# A nanobody against a T9SS sorting domain, one mutant at a time

The starting design was a 126-residue nanobody (VHH) lying across the strands and adjoining loops of its target, a T9SS type A sorting domain-containing protein from Arachidicoccus ginsenosidivorans. All structures and binding effects here are model predictions, and experiments might show otherwise.

Target sequence: MIQLKAISSIFSIKAYPNPAHDFVNLHLNGVSSPKGKVFIIDLSGKVIKTQVITATDTKIDMAGLATGVYLLKYADGVHDARFRIIKK

Starting design: QVQLQESGGGLVQAGGSLRLSCAASGNTSGIYIMGWYRQAPGKERELVASIFRDGDTIYADSVKGRFTISRDNAKNTVYLQMNSLKPEDTAVYYCAAESTEGFREYVSSGGDYNYWGQGTQVTVSS

A model of the two together, with the target as the first chain:
């Protein structure tokens, strides 16, 4: 039996705008049906917000967050990424 | 600095169980996630399970239903309960932690965590 291995697309994530005012758009490349989570974490390490990611474009609501620096961590069990997001 | 110390590895027959522990010491105040990665000979290091400070968890598909990650915040310790072990689970298991201090913006499929343990060998025989 010949086992065929698919060559996966290059995975990448963009988070914008940064600085953010009311929201951050999360855009995923290289995956068509994402099944992951995004976490917003303050500098003390507290998880402020968790959101399930099932689309290649997701708007993440930042409107209730205080001005400051946050970590945005994406993970789906295969890929992960983190971003520094400045909330205005 | 954070130091991570793994324990609980060893040799076990297929179908058996092991529990790994990872104790964090040092300046642990900024740690928001801890987890386990594993590396088998000739393979890239891969996520096994991770747990956020709030208790939320992420598992690799290959271990779902068999492995459970948990934490004891008072001891700064995470545990990996590994049940129904298979020979393909044989690997060096590494504890890792990511802190809000010194982080880098990065997309990765092997983790780019700030801190890593030395690893503990898990061997599953048929």
């Amino acid at each position: 039996m010949i086992q065929l291995k698919a060559i996966s697309s290059i995975f990448s994530i963009k988070a914008y705008p940064n600085p953010a005012h009311d929201f951050v758009n999360l855009h995923l490349n290289g995956v068509s049906s994402p099944k992951g989570k995004v976490f917003i974490i303050d500098l003390s390490g507290k998880v402020i917000k968790t959101q399930v990611i099932t689309a290649t474009d997701t708007k993440i609501d930042m409107a209730g967050l205080a001005t400051g620096v946050y970590l945005l961590k994406y993970a789906d069990g295969v890929h992960d990424a983190r971003f520094r997001i400045i909330k205005k | 600095q954070v130091q991570l110390q793994e324990s609980g590895g060893g040799l076990v027959q297929a179908g058996g169980s092991l529990r790994l522990s990872c104790a964090a010491s040092g300046n642990t105040s900024g740690i928001y996630i801890m987890g386990w990665y594993r590396q088998a000979p000739g393979k890239e290091r891969e996520l096994v399970a991770s747990i956020f400070r709030d208790g939320d968890t992420i598992y690799a598909d290959s271990v779902k239903g068999r492995f459970t990650i948990s934490r004891d915040n008072a001891k700064n310790t995470v545990y990996l309960q590994m049940n129904s072990l298979k020979p393909e689970d044989t690997a060096v298991y590494y504890c890792a932690a990511e802190s809000t201090e010194g982080f880098r913006e990065y997309v990765s499929s092997g983790g780019d965590y700030n801190y890593w343990g030395q690893g503990t060998q898990v061997t599953v025989s048929s």

Numbering runs sequentially along each chain and follows no antibody scheme. Target residues are called so, and all others belong to the binder.

In CDR1, Y32 rested on target I41, G45, L71 and K73. CDR2 laid F52 against target F39, V47 and K73, with R53, D54, D56 and I58 making contacts around it. From CDR3, E98 formed salt bridges with target K73 and R82, while T100 and F103 met target L71. The framework also took part, with Y37 hydrogen-bonding to target D80.

Each mutant was made from, and compared with, the best design so far, called the parent.

## The CDR3 rim and the aromatic contacts

The V107→D mutant showed poorer predicted binding. This CDR3 valine had only grazed target D80, A81 and F83, and the aspartate could not be placed reliably. With so little packing to lose, the likelier cost was bringing a negative charge near target D80.

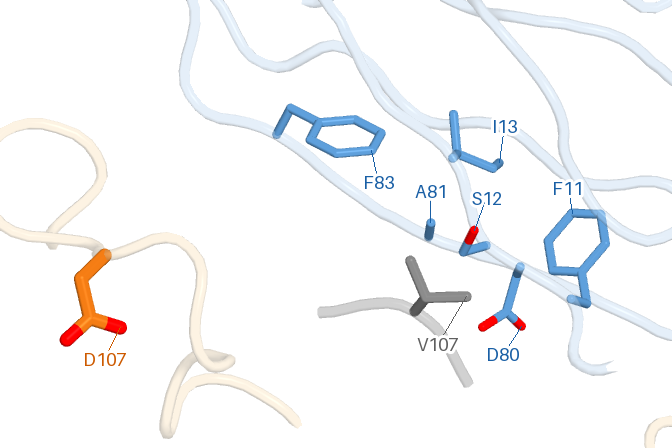
V107→D laid onto the parent's pose, with the old side chain gray, the new one orange, and target F11, S12, I13, D80, A81 and F83 blue. These views use one predicted model apiece and draw its polar contacts as dashes; a bond that most other predictions lack is treated as absent in the text.

With F52→Q, the nanobody was predicted to bind more loosely than the parent. The CDR2 ring had covered target F39, V47 and K73, whereas the mutant had no dependable pose. A flexible, polar amide is probably a poor substitute for a flat ring on that largely nonpolar patch.

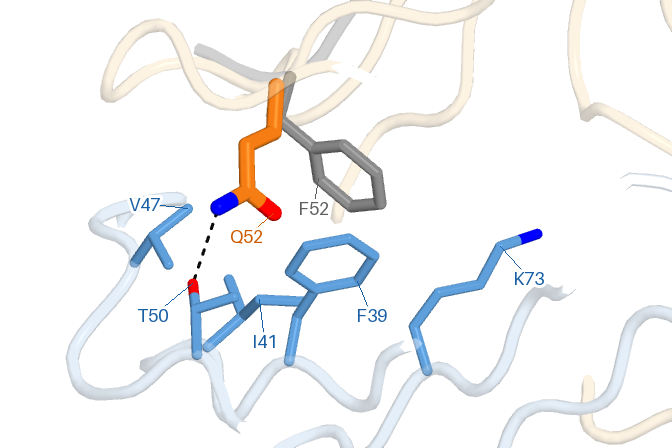
F52→Q with target F39, I41, V47, T50 and K73.

After S108→Y, the modelled affinity was much lower. The CDR3 serine had just brushed target D80, and the tyrosine's placement was uncertain. So light a contact does not explain so large a loss, though the loop may have had no room for a ring.

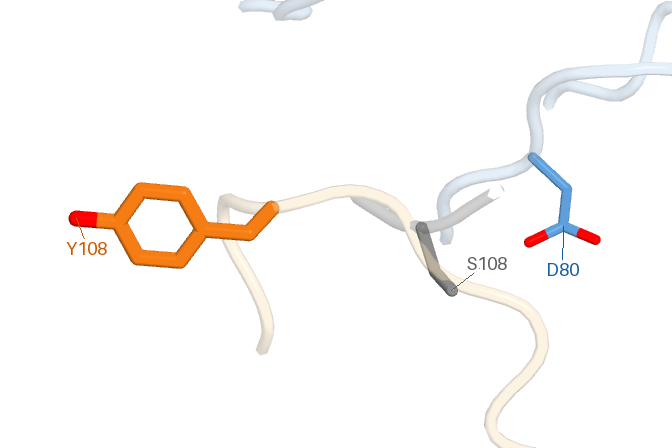
S108→Y laid onto the parent's pose, with target D80.

The change F103→L was computed to destabilize binding. In the parent, this CDR3 phenylalanine lay against target L71, R82 and R84, and no clear arrangement emerged for leucine. Both side chains are hydrophobic, so the loss suggests that size and shape mattered: an aromatic face can lie along arginine side chains in a way that branched leucine cannot.

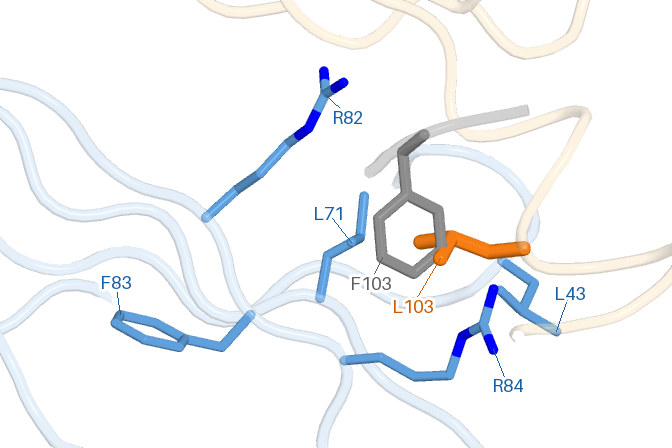
F103→L laid onto the parent's pose, with target L43, L71, R82, F83 and R84.

The Y106→F mutant showed weaker binding in the model. This CDR3 tyrosine had only skimmed target A81 and R82, and the mutant's pose was unresolved. The change removed just a hydroxyl, which hints at a polar role that the parent's contacts did not reveal.

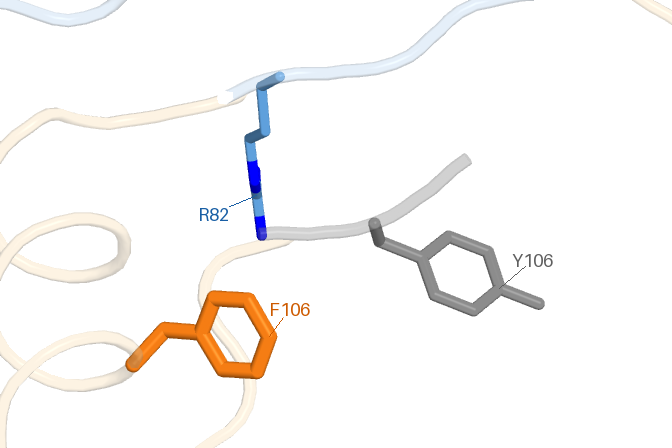
Y106→F laid onto the parent's pose, with target R82.

Y32→H gave a binder predicted to be far looser than the parent, which was still the starting design. The CDR1 tyrosine had spanned target I41, G45, L71 and K73, while the histidine could not be positioned with confidence. Its smaller, more polar ring presumably covered that surface less well.

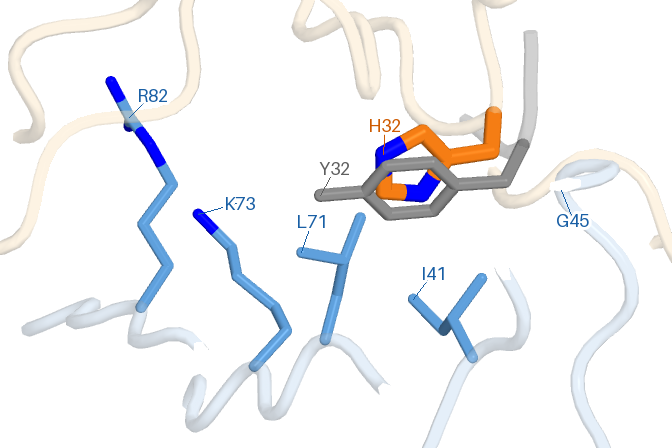
Y32→H with target I41, G45, L71, K73 and R82.

## The CDR2 patch and the middle of CDR3

After R53→S, the predicted affinity was higher, and this mutant became the parent. The CDR2 arginine had hydrogen-bonded to the backbone of target S44 and leaned on target G45. Serine instead bonded to the backbone of target G45. A short side chain gives up less freedom when it binds, which may have made it the cheaper way to hold this loop.

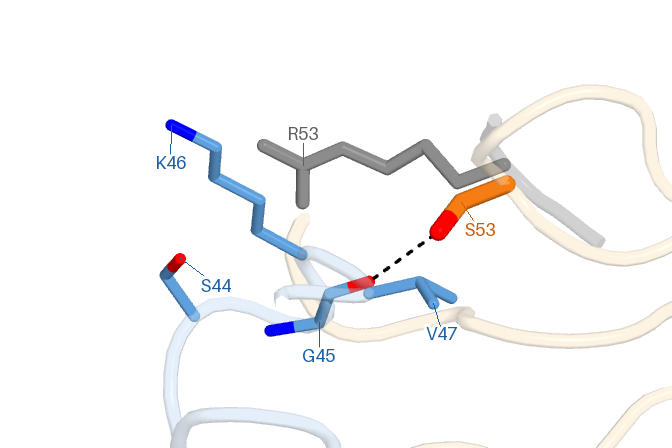
R53→S with target S44, G45, K46 and V47.

The pair F103→D + G111→L was predicted to destabilize binding severely. Within CDR3, F103 had contacted target L71, R82, F83 and R84, and G111 had lightly met target D80. Neither replacement could be located reliably. Losing the ring is a plausible cause, given the earlier leucine result, but replacing glycine could also have strained the loop, and the two effects could not be separated.

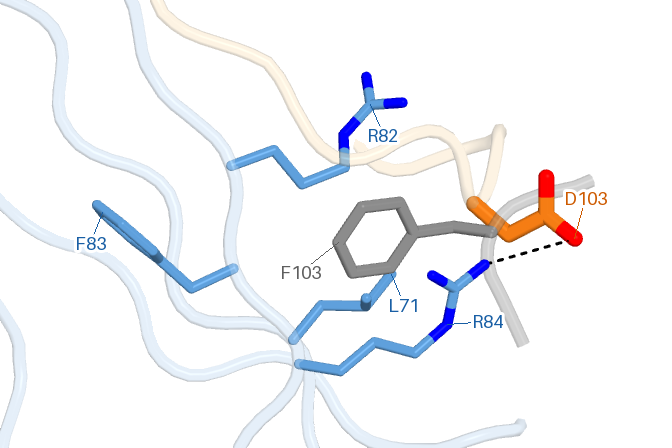
F103→D with target L71, R82, F83 and R84.

The S108→R mutant showed much poorer predicted binding. In this parent the serine had no lasting contact with the target, yet the mutant lacked a trustworthy pose. Tyrosine and arginine differ in chemistry but share bulk, so their similar outcomes suggest that this part of CDR3 needed a small residue.

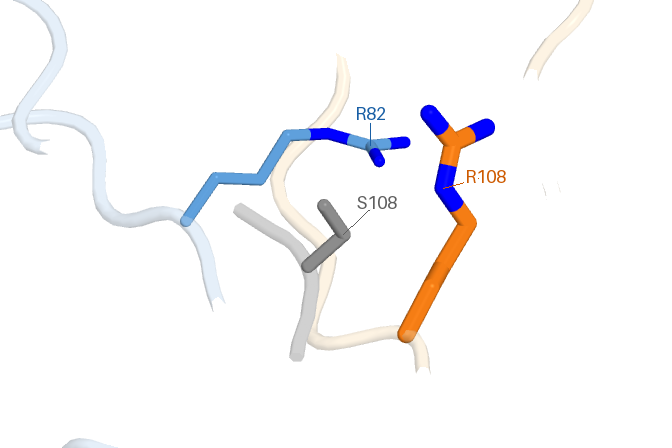
S108→R laid onto the parent's pose, with target R82.

D56→S produced a tighter predicted binder and was carried forward alongside R53→S. The CDR2 aspartate had touched target K37 and F39 and formed a salt bridge with that lysine. Serine kept only the contact with target F39. Exposed salt bridges often contribute little, and removing a charge from beside an aromatic ring may have outweighed the loss of this one.

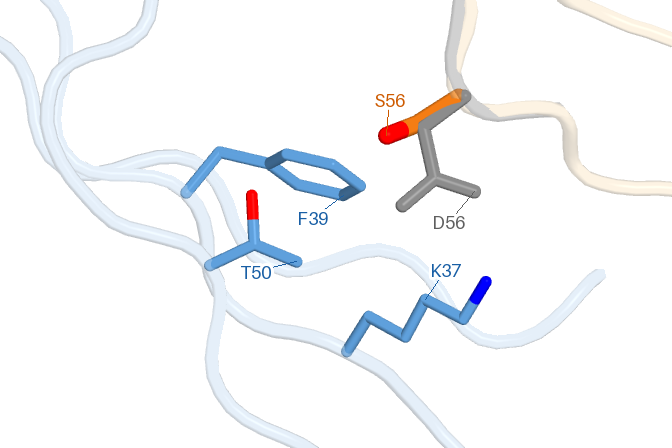
D56→S with target K37, F39 and T50.

After F52→R, the computed affinity fell sharply. The ring's contacts with target F39, V47 and K73 gave way to an uncertain pose. As with glutamine, the nonpolar cover was probably lost, and a positive charge near target K73 may have added repulsion.

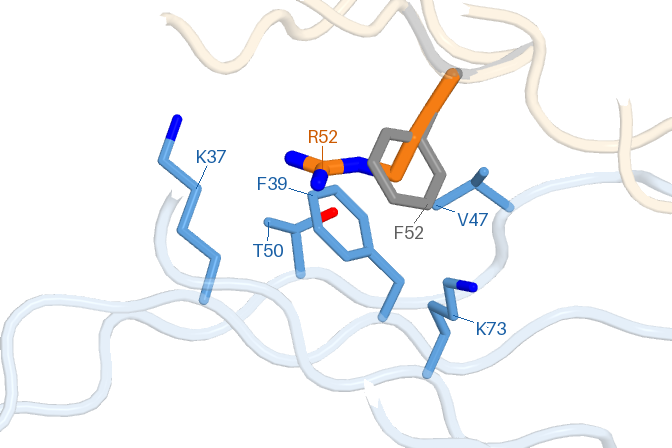
F52→R laid onto the parent's pose, with target K37, F39, V47, T50 and K73.

The change V107→L was neutral for predicted binding, so the parent kept valine. By now V107 sat against target F11, I13 and A81, and leucine retained target F11 and A81. The larger hydrophobic side chain apparently offered nothing extra at this edge.

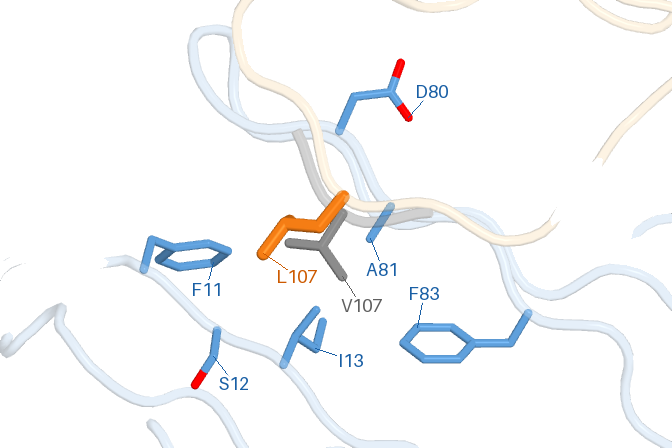
V107→L with target F11, S12, I13, D80, A81 and F83.

The F52→N mutant showed far weaker modelled binding. Where phenylalanine had rested on target F39, V47 and K73, asparagine had no well-defined position. It is both short and polar, and the result strengthened the inference that this patch favored a large nonpolar side chain.

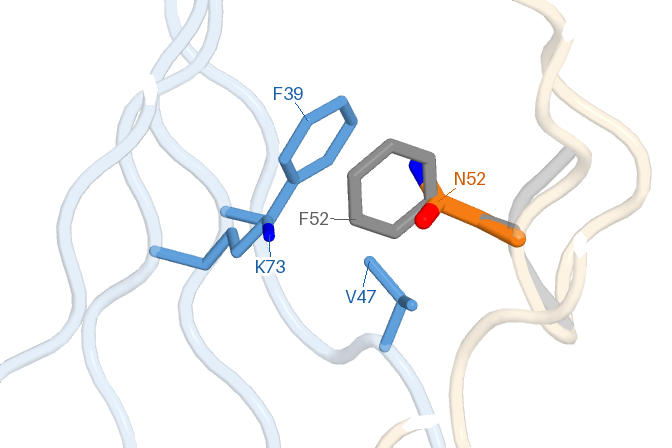
F52→N with target F39, V47 and K73.

With V107→R, the nanobody was predicted to bind about as tightly as the parent, and the change was not kept. Arginine gave up the valine's contacts with target F11, I13 and A81 and made no steady ones of its own. E98 also lost its packing against target R82, as did F103 and E105 against target F83. These losses do not explain an unchanged outcome, but the tolerance suggests that aspartate had suffered here from something other than lost packing, perhaps its negative charge.

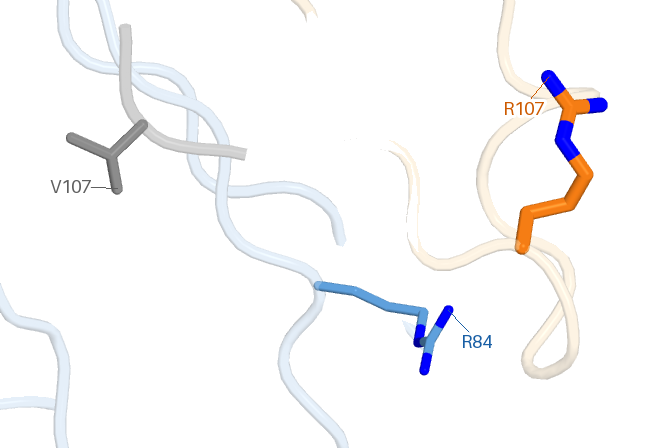
V107→R, with the parent laid onto the mutant's pose and target R84 drawn.

## Around target R82 and target V47

After R104→E + N114→D, the predicted affinity was higher, and both CDR3 changes entered the parent. Position 104 hydrogen-bonded to target R82 through its own backbone both before and after. N114 had lacked a steady partner, whereas D114 formed a salt bridge with target R82.

The surroundings shifted too. Y32 gained a hydrogen bond to target R82 and Y37 regained one to target D80. E98 replaced Y32 in packing against target K73, while E98 and F103 stopped packing against target R82. A more acidic loop plausibly suited this basic part of the target, though this mutant alone could not assign the gain to either change.

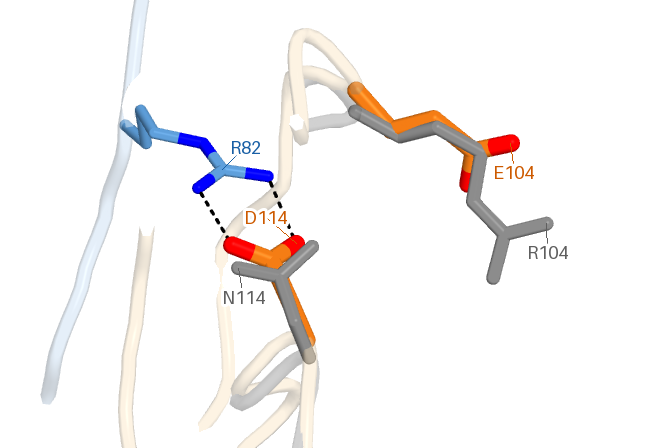
R104→E + N114→D with target R82.

The change D54→E was computed to be neutral for binding and was not carried forward. Both acids rested on target V47 from CDR2, and the longer glutamate also hydrogen-bonded to target T50. That bond may have been worth little in competition with water, or offset by the cost of ordering a longer side chain.

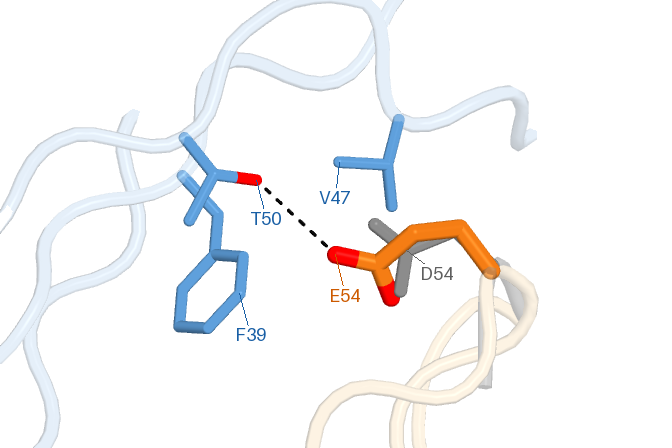
D54→E with target F39, V47 and T50.

The E98→F + E105→L mutant showed much poorer predicted binding. In CDR3, E98 had formed salt bridges with target K73 and R82, while E105 lay against target R82 and F83 and hydrogen-bonded to the backbone of target R84. The mutant yielded no reliable pose. Hydrophobic side chains cannot supply those polar interactions, which probably explains the loss, although neither change was tested alone.

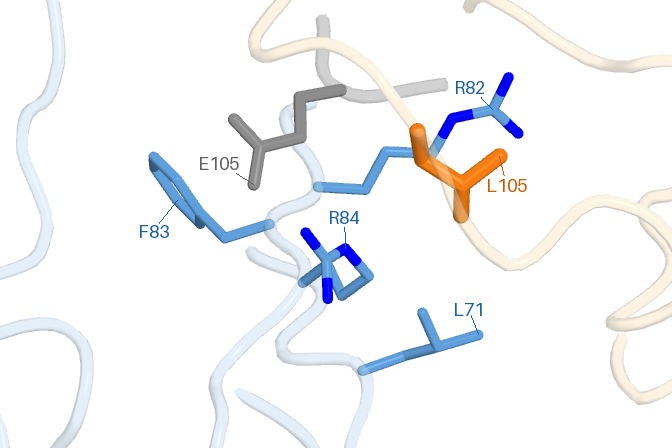
E105→L with target L71, R82, F83 and R84.

D114→A left a binder predicted to be far looser than the parent. The salt bridge to target R82 disappeared, and alanine found no steady contact. The backbone of G102 also lost its hydrogen bond to that arginine, and packing against target K73 passed from E98 back to Y32. Because E104 was still present, this isolated the importance of D114, which may have held target R82 in place for other partners. Whether R104→E had helped remained open.

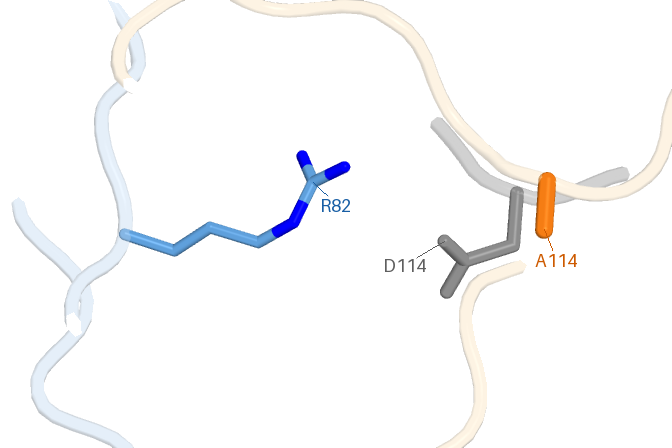
D114→A with target R82.

After F52→N + S56→A, the expected affinity was much lower, and the parent stood. Both CDR2 residues had touched target F39, with F52 also covering target V47 and K73, and neither replacement had a dependable position. F52→N had already caused a large predicted loss in an earlier parent, so it could account for this one, leaving the effect of S56→A unknown.

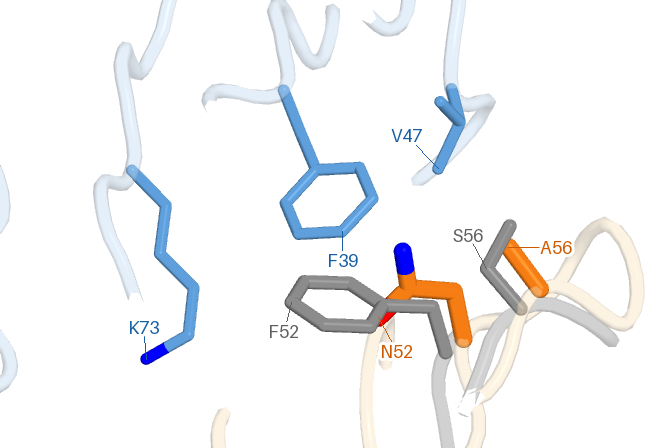
F52→N + S56→A with target F39, V47 and K73.

## The whole interface

The best design carried R53→S + D56→S + R104→E + N114→D. It was predicted to bind far better than the starting design, and its interface was modelled with confidence.

Final design: QVQLQESGGGLVQAGGSLRLSCAASGNTSGIYIMGWYRQAPGKERELVASIFSDGSTIYADSVKGRFTISRDNAKNTVYLQMNSLKPEDTAVYYCAAESTEGFEEYVSSGGDYDYWGQGTQVTVSS

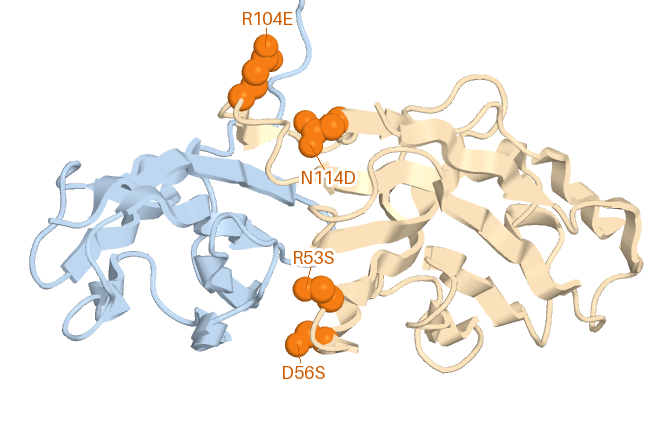
The final complex, with the target pale blue, the binder pale orange, and the side chains that differ from the start as orange spheres.

The predictions favored aromatic side chains over the target's nonpolar strand surface: Y32 on target I41 and L71, F52 on target F39 and V47, and F103 on target L43, L71 and R84. They also favored tyrosine at 106, which in the final design hydrogen-bonded to target K73, a possible reason for its advantage over phenylalanine.

Around target K73 and R82, they favored acids. E98 formed salt bridges with both and D114 with the arginine, with E105 alongside, and the evidence was most direct for D114. CDR3 also made backbone-to-backbone hydrogen bonds, from Y106 to target R82 and from S108 to target D80, a close approach that may explain why bulk at 108 fared badly. In CDR2, serine was preferred to the original charged residues at 53 and 56, while 54 accepted either acid. Position 107 tolerated valine, leucine or arginine.

The changes to avoid, on these predictions, were polar replacements for F52, smaller side chains at 32 and 103, loss of the hydroxyl at 106, aspartate at 107, large residues at 108, and removal of the acids facing target R82.